Mutating a minibinder against a DUF3303 domain-containing protein

The surface covered by the binder was formed by helices and strands of the target, a DUF3303 domain-containing protein from Methanosarcinales. It offered a mixture of aromatic and aliphatic side chains, along with several acidic ones. The binder was a helical miniprotein of 64 residues.

Target sequence: MLFMDIITWDPKDHNEMWKRFEKWEYPEGIKVIGEWSDLSSCRHIVLYEVENAESYAEGMYPWLDICRFDSFPVMESGDVAKFMAEHMGYNPVV

Starting binder sequence: SMSFEDIIKKIRFDFLLEAAEVLAKRMGSKATYEQLRTVTKDNVDGGKTFQQTLNAILDVIRAN

Predicted starting complex, target first:
């Protein structure tokens, strides 16, 4: 399952956040597709795949003391058409 | 066949409840399975987003 996380923290925690991130390794069940740091604020963005809910939770819980997560599942727009066709009985919109 | 909305609700419920159990364990919460199931179900059935439901789950975990 593909996820987008928008992660924020308070400016007072900036140095501790980056110190911890420097040593961070994603759990085996998480494949990072891309990640970006917002150069204008205390914000980080990650697009990733997870194998299961356990891997999702393992990647998040070590950060919940210092960061806020806006976390949501995503699907590529082209894949939405296939998903609709498979589960709704529609012909794909081409 | 299931509607798109019904499929999305099922995916949200199943995934978030499994994640909630792991989060509660790792965070040292005393929240019970029934508490986690109830908050997850109420938010999904109430039409909340995945993020809104996750935040409600975390509130229950932190309170216990």
């Amino acid at each position: 399952m593909l996820f987008m996380d928008i992660i924020t923290w308070d400016p007072k925690d900036h140095n501790e956040m980056w110190k911890r991130f420097e040593k961070w390794e994603y759990p085996e069940g998480i494949k990072v597709i891309g990640e970006w740091s917002d150069l204008s604020s205390c914000r980080h963005i990650v697009l990733y795949e997870v194998e299961n809910a356990e891997s999702y939770a393992e990647g998040m819980y070590p950060w919940l003391d210092i960061c806020r997560f806006d976390s949501f599942p995503v699907m590529e727009s082209g894949d939405v058409a296939k998903f609709m066709a498979e589960h709704m009985g529609y012909n794909p919109v081409v | 066949s299931m509607s798109f909305e019904d499929i999305i609700k099922k995916i949200r419920f199943d995934f978030l409840l499994e994640a909630a159990e792991v989060l509660a364990k790792r965070m040292g919460s005393k929240a019970t399975y029934e508490q986690l199931r109830t908050v997850t179900k109420d938010n999904v059935d109430g039409g909340k987003t995945f993020q809104q439901t996750l935040n409600a789950i975390l509130d229950v975990i932190r309170a216990n």

At the outset, the binder's first helix reached from target Phe83 and Met84, past Phe3 and Tyr56, to Tyr61 and Leu64. Its third helix met target residues including Met60, Asp70 and Pro73. Each mutant was made from the best design so far, called the incumbent, and replaced it only if predicted to bind better. Every verdict on binding was a prediction from a modelled interface, with structures and outcomes alike computed rather than measured.

1. One would expect the p.Phe15Met mutant to bind the target more weakly than the starting design. In helix 1, binder Phe15 had rested against target Met1, Phe3, Val50, Asn52, Ala53 and Tyr56. Methionine kept only Phe3, Ala53 and Tyr56, and the hydrogen bond from binder Gln51 to target Asp70 also disappeared. A slender, flexible chain probably could not fill this pocket as a broad ring did, even though both were hydrophobic. The starting design remained the incumbent.

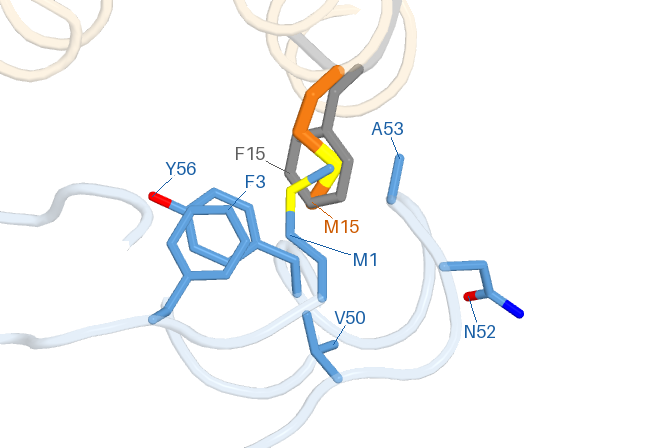
The site of p.Phe15Met, with the old side chain in gray, the new one in orange, and target Met1, Phe3, Val50, Asn52, Ala53 and Tyr56 in blue. Dashes in these pictures mark polar contacts in a single prediction; a bond that most other predictions lack is treated as absent in the text.

2. Taken as a pair, p.Arg12Met + p.Ala19Thr appeared to favor binding in the model. Both lay in helix 1, where binder Arg12 had made no lasting contact and Met12 just grazed target Pro73. Binder Thr19 leaned on target Tyr56, as alanine had. Elsewhere, binder Phe50 gained target Phe72, and binder Gln51 gained target Phe69 while losing its hydrogen bond to Asp70. Binder Met27 exchanged target Leu64 for Tyr61, which binder Leu23 released. A little more bulk at position 19, or the loss of charge at 12, may have reseated the binder, but neither mutation could be credited alone. This mutant became the incumbent.

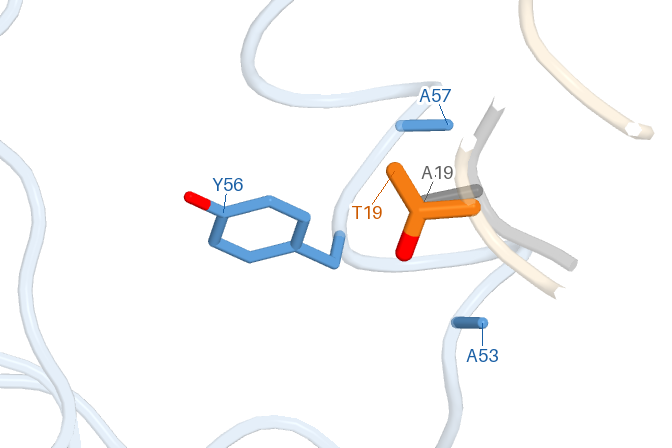
The p.Ala19Thr mutation beside target Ala53, Tyr56 and Ala57.

3. With p.Met27Ala + p.Leu54Ile, the complex was predicted to hold together about as before. In helix 1, binder Met27 had lain against target Tyr61, which alanine scarcely reached. In helix 3, binder Leu54 had pressed on target Met60, whereas isoleucine only brushed Met60 and Tyr56. New packing of binder Leu23 on target Tyr61, and of binder Arg26 on target Glu58, may have offset these losses. Neither mutation was kept.

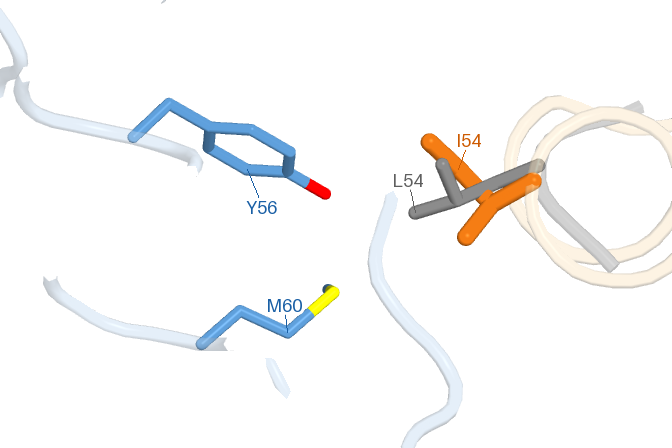
The p.Leu54Ile mutation with target Tyr56 and Met60.

4. Relative to the incumbent, p.Gln51Ser strengthened the predicted association with the target. In helix 3, binder Gln51 had hydrogen-bonded to the backbone of target Phe69 and Ser71 and packed against Phe69 and Asp70. Serine gave up Phe69, preserved the other contacts and added a hydrogen bond to Asp70. Binder Asn55 now bonded to the backbone of target Phe69, while binder Leu23 regained target Tyr61 and binder Met27 returned from that ring to target Leu64. The shorter side chain plausibly placed its hydroxyl well for the acid while leaving room for a neighbor to reach the strand. The mutation joined Met12 and Thr19 in the new incumbent.

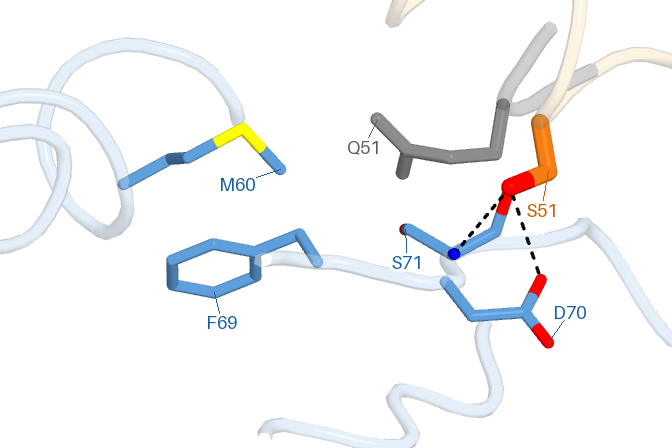
The p.Gln51Ser mutation with target Met60, Phe69, Asp70 and Ser71.

5. After p.Thr53Val, the modelled interaction was essentially undisturbed. The mutation exchanged a hydroxyl for a methyl group in binder helix 3 while preserving the branched shape. Neither residue made sustained contact with the target, so the added hydrophobic surface apparently had nothing there to cover. The incumbent kept Thr53.

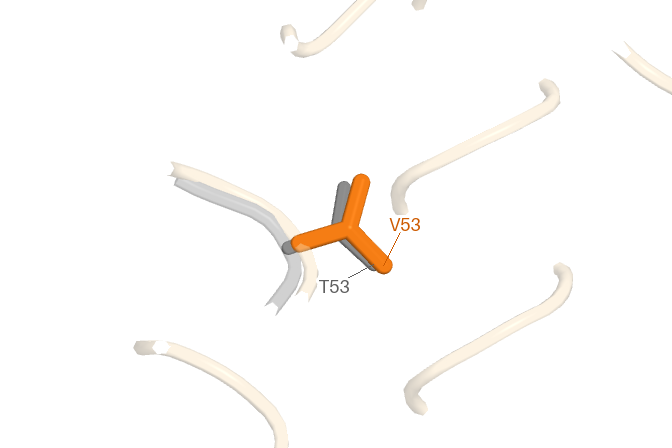
The site of p.Thr53Val, with no target residue near enough to draw.

6. For p.Ile7Tyr + p.Val22Ile, the prediction was no appreciable change in binding. Both mutations enlarged side chains in helix 1. Binder Tyr7 retained the contacts of isoleucine with target Phe83 and His87 and extended to Met88. Binder Ile22 added target Ala53 to Glu54 and Ala57, and binder Arg26 gained a salt bridge with target Glu54. The contacts did not explain why this broader footprint brought no benefit, and the incumbent stood.

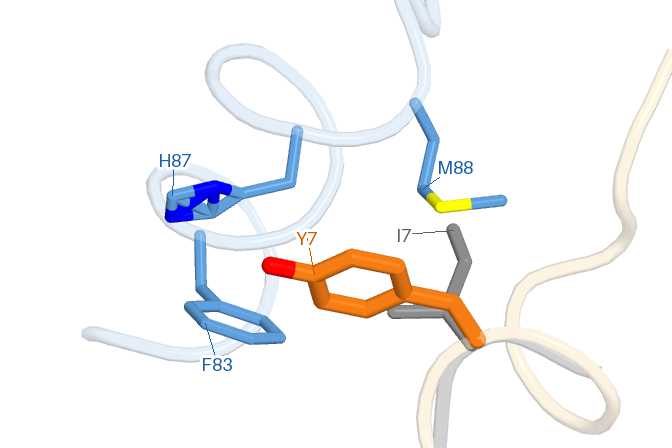
The p.Ile7Tyr mutation beside target Phe83, His87 and Met88.

7. One would expect the p.Asp6Glu mutant to bind about as tightly as the incumbent. Glutamate lengthened this side chain in binder helix 1 by a methylene group and kept its negative charge. Neither acid engaged the target consistently, which probably left the extra reach without a use. Asp6 was retained.

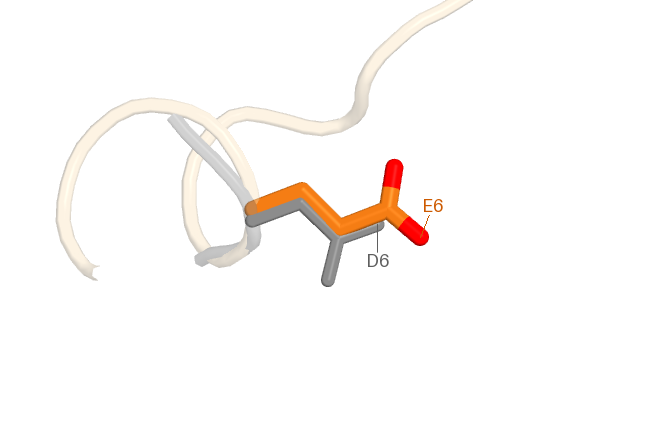
The site of p.Asp6Glu, with no target residue close enough to show.

8. Taken on its own, p.Val22Ile appeared neutral for predicted binding. As in mutant 6, binder Ile22 touched target Ala53 in addition to the Glu54 and Ala57 already covered by valine. Target Tyr61 also gained a backbone hydrogen bond with binder Arg26 and packing from binder Met27. Together, the two mutants suggested that there was room for isoleucine but that valine already supplied the useful packing. Val22 stayed.

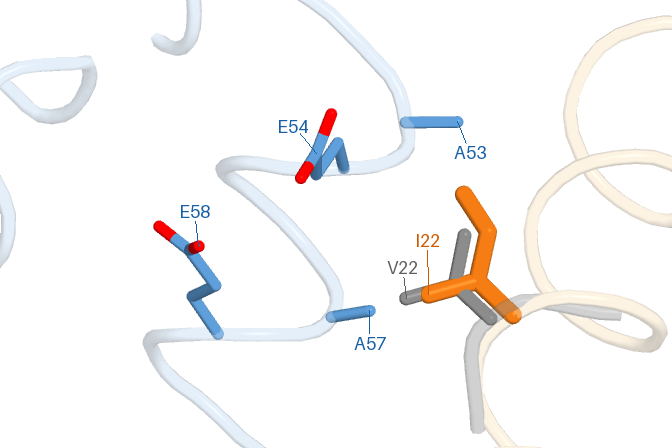
The p.Val22Ile mutation with target Ala53, Glu54, Ala57 and Glu58.

9. With p.Thr53Val + p.Asp59Glu, the computed complex stayed about as stable as before. Neither position in binder helix 3 had a steady partner on the target, before or after mutation. Farther away, binder Ile7 lost its contact with target Phe83 at no evident cost. The result agreed with that of p.Thr53Val alone, and the pair was not carried forward.

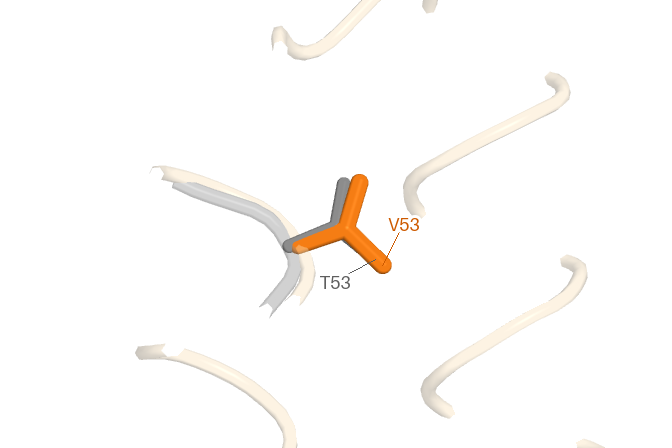
The p.Thr53Val site in the double mutant, with no target residue near enough to draw.

10. Relative to the incumbent, p.Gln52Glu did not noticeably alter the predicted association. It introduced a negative charge in helix 3, directly beside binder Ser51, yet neither glutamine nor glutamate held on to the target. Successive residues in a helix point in different directions, which probably explained why position 51 mattered and this change did not. Binder Ile7 again parted from target Phe83, and the incumbent was unchanged.

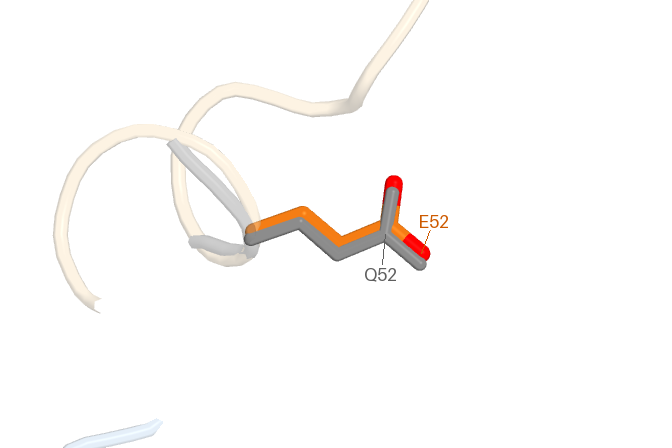
The site of p.Gln52Glu, too far from the target for any of its residues to be drawn.

11. After p.Asp42Glu, the interaction was likewise predicted to be undisturbed. This position belonged to binder helix 2, outside the binding face formed by helices 1 and 3. Neither acid made lasting contact with the target, so the exchange presumably had little means of affecting the interface. It was not adopted.

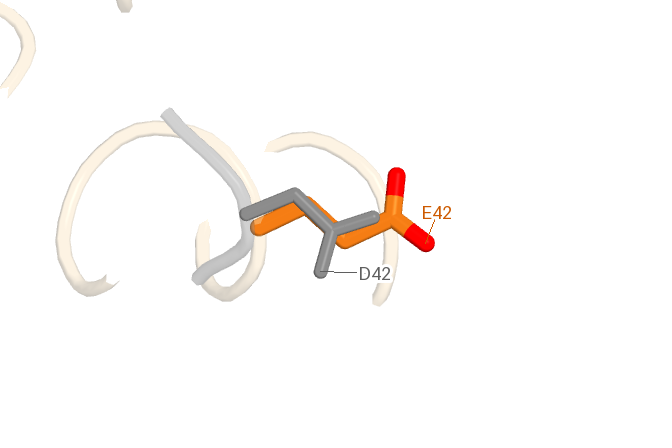
The site of p.Asp42Glu, with no target residue within drawing distance.

12. For p.Arg26Met, the computed result was no real change in binding. In helix 1, binder Arg26 had formed a salt bridge with target Glu58 and lain against Tyr61. Methionine gave up the charge pair but packed against target Ala57, Glu58 and Tyr61, with a backbone hydrogen bond to Tyr61, which binder Met27 also contacted. The packing may have repaid the loss, or the salt bridge may have been worth little, as is common where water competes for the charges. Arg26 remained.

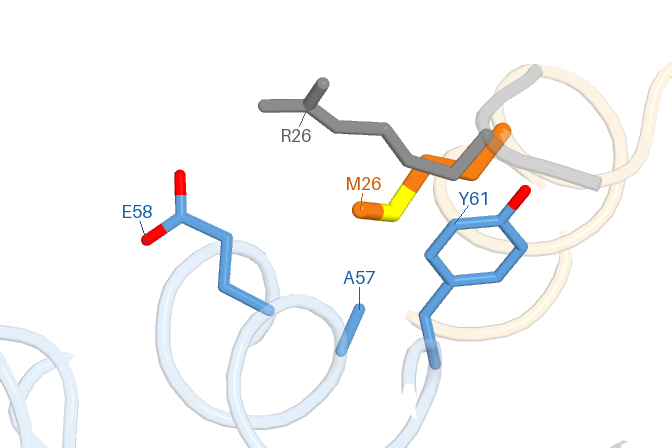
The p.Arg26Met mutation beside target Ala57, Glu58 and Tyr61.

13. One would expect the p.Thr19Ser mutant to hold the target about as tightly as the incumbent did. Serine lacked the methyl group of binder Thr19 but still rested on target Tyr56, so that methyl seemed dispensable. This did not establish whether the shared hydroxyl or binder Met12 accounted for the predicted gain in mutant 2. Thr19 was kept.

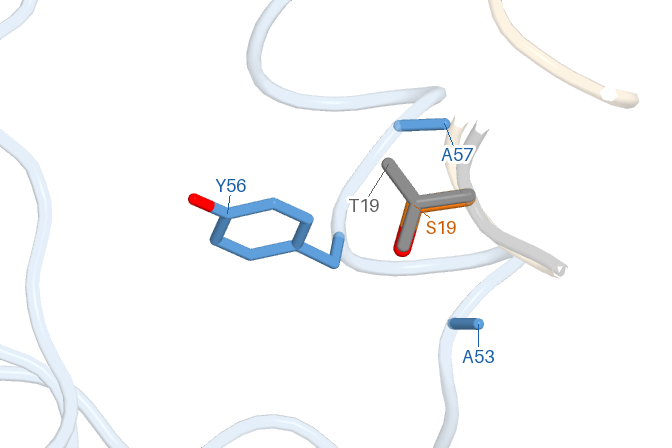
The p.Thr19Ser mutation with target Ala53, Tyr56 and Ala57.

14. Taken together, p.Phe50Asn + p.Leu54Met appeared to disfavor binding in the model. In helix 3, binder Phe50 had nestled among target Phe3, Tyr56, Ser71, Phe72 and Pro73. Asparagine hydrogen-bonded to Tyr56 and the Ser71 backbone but no longer packed against Phe3 or Tyr56. Binder Met54 only skimmed target Tyr56 and Met60, the latter having supported leucine. Binder Met12 gained target Met1 and Pro73, and binder Thr19 gained target Ala57, but binder Met27 lost target Leu64 and binder Asn55 lost its bond to target Phe69. A small amide was probably a poor substitute for a ring in such aromatic surroundings, although the effects of the two mutations could not be separated. Both were discarded.

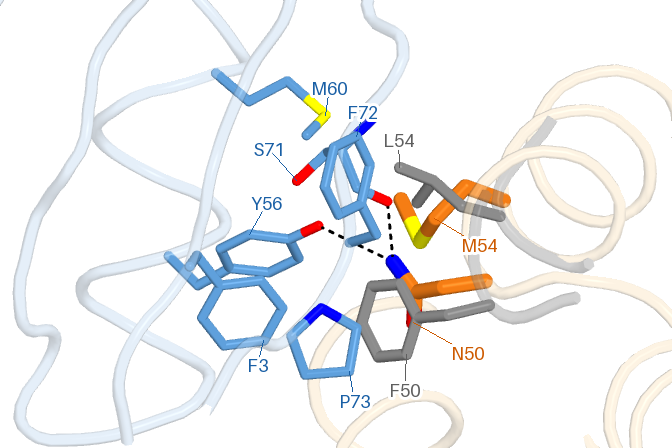
The p.Phe50Asn + p.Leu54Met mutations with target Phe3, Tyr56, Met60, Ser71, Phe72 and Pro73.

15. With p.Phe4Leu, the complex was expected to remain about as firm as before. Near the start of helix 1, binder Leu4 preserved the contacts of phenylalanine with target Phe83 and Met84 and added Met88, while binder Ile7 and Ile8 lost touch with target Phe83. This patch seemed to accept either hydrophobic shape, perhaps because its methionines could adjust. The incumbent kept Phe4.

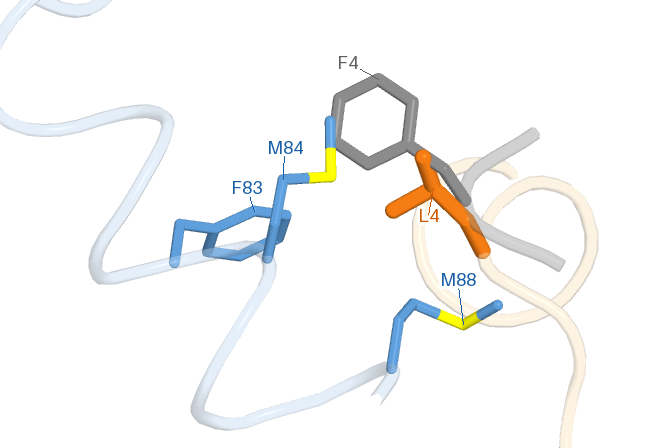
The p.Phe4Leu mutation beside target Phe83, Met84 and Met88.

16. Relative to the incumbent, p.Arg62Phe left the predicted association much the same. Near the end of helix 3, binder Arg62 had hydrogen-bonded to the backbone of target Leu64, and phenylalanine packed against that residue instead. A polar contact was apparently traded for a nonpolar one of similar value. The mutation was not retained.

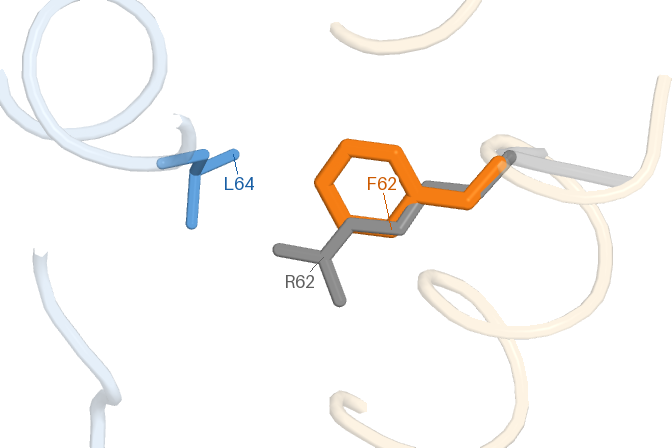
The p.Arg62Phe mutation with target Leu64.

17. Due to p.Phe50Leu, the predicted interaction was severely undermined. Binder Leu50 still met target Phe3, Ser71 and Pro73 but lost the aromatic Tyr56 and Phe72. Binder Phe15 also lost target Asn52, and the bond from binder Asn55 to the backbone of target Phe69 broke, as in mutant 14. Hydrophobicity alone seemed insufficient: the size and flat face of the ring probably both filled the site and held helix 3 in position along the strand. Phe50 stayed.

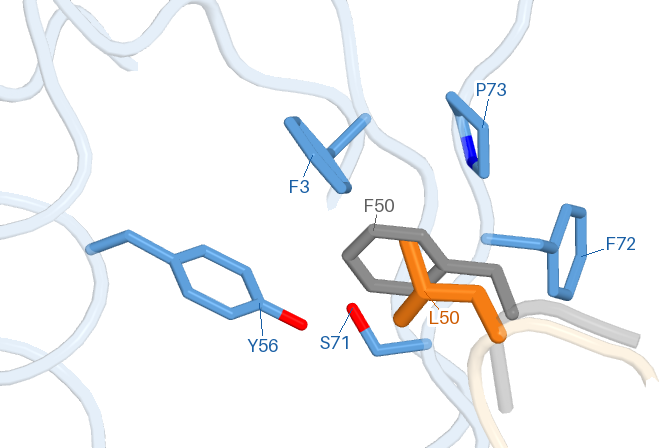
The p.Phe50Leu mutation among target Phe3, Tyr56, Ser71, Phe72 and Pro73.

The best design overall was mutant 4, which carried p.Arg12Met + p.Ala19Thr + p.Gln51Ser and was predicted to bind far better than the starting design. Its interface was modelled with confidence.

Final binder sequence: SMSFEDIIKKIMFDFLLETAEVLAKRMGSKATYEQLRTVTKDNVDGGKTFSQTLNAILDVIRAN

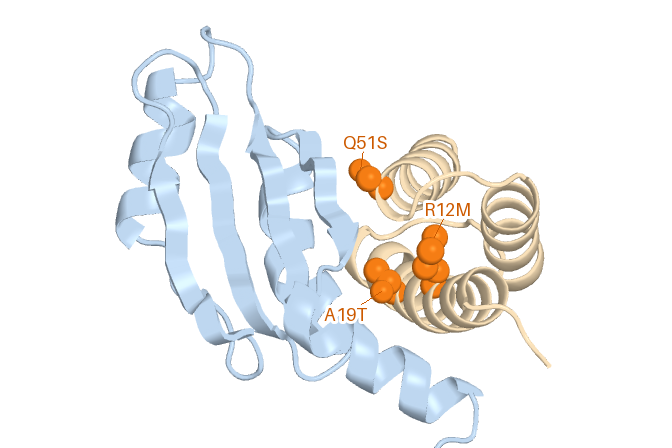
The whole final complex, with the target in pale blue, the binder in pale orange, and the side chains that differ from the start as orange spheres.

The predictions favored a binder anchored by phenylalanines at positions 15 and 50, both bearing on target Phe3 and Tyr56. Beside these rings, they favored a short polar residue, serine, at binder position 51, bonded to target Asp70 and the Ser71 backbone, with binder Asn55 reaching the same strand. Binder Met12 and Thr19 were favored as a pair, and serine served about as well at 19.

The rest of the interface was more permissive. The binder accepted phenylalanine or leucine at 4, valine or isoleucine at 22, arginine or methionine at 26, and arginine or phenylalanine at 62. Neither extra bulk at 7 and 22 nor conservative changes away from the target improved predicted binding. The change to avoid, according to the models, was the replacement of either central ring by a smaller, nonaromatic side chain, even a hydrophobic one, above all at binder position 50.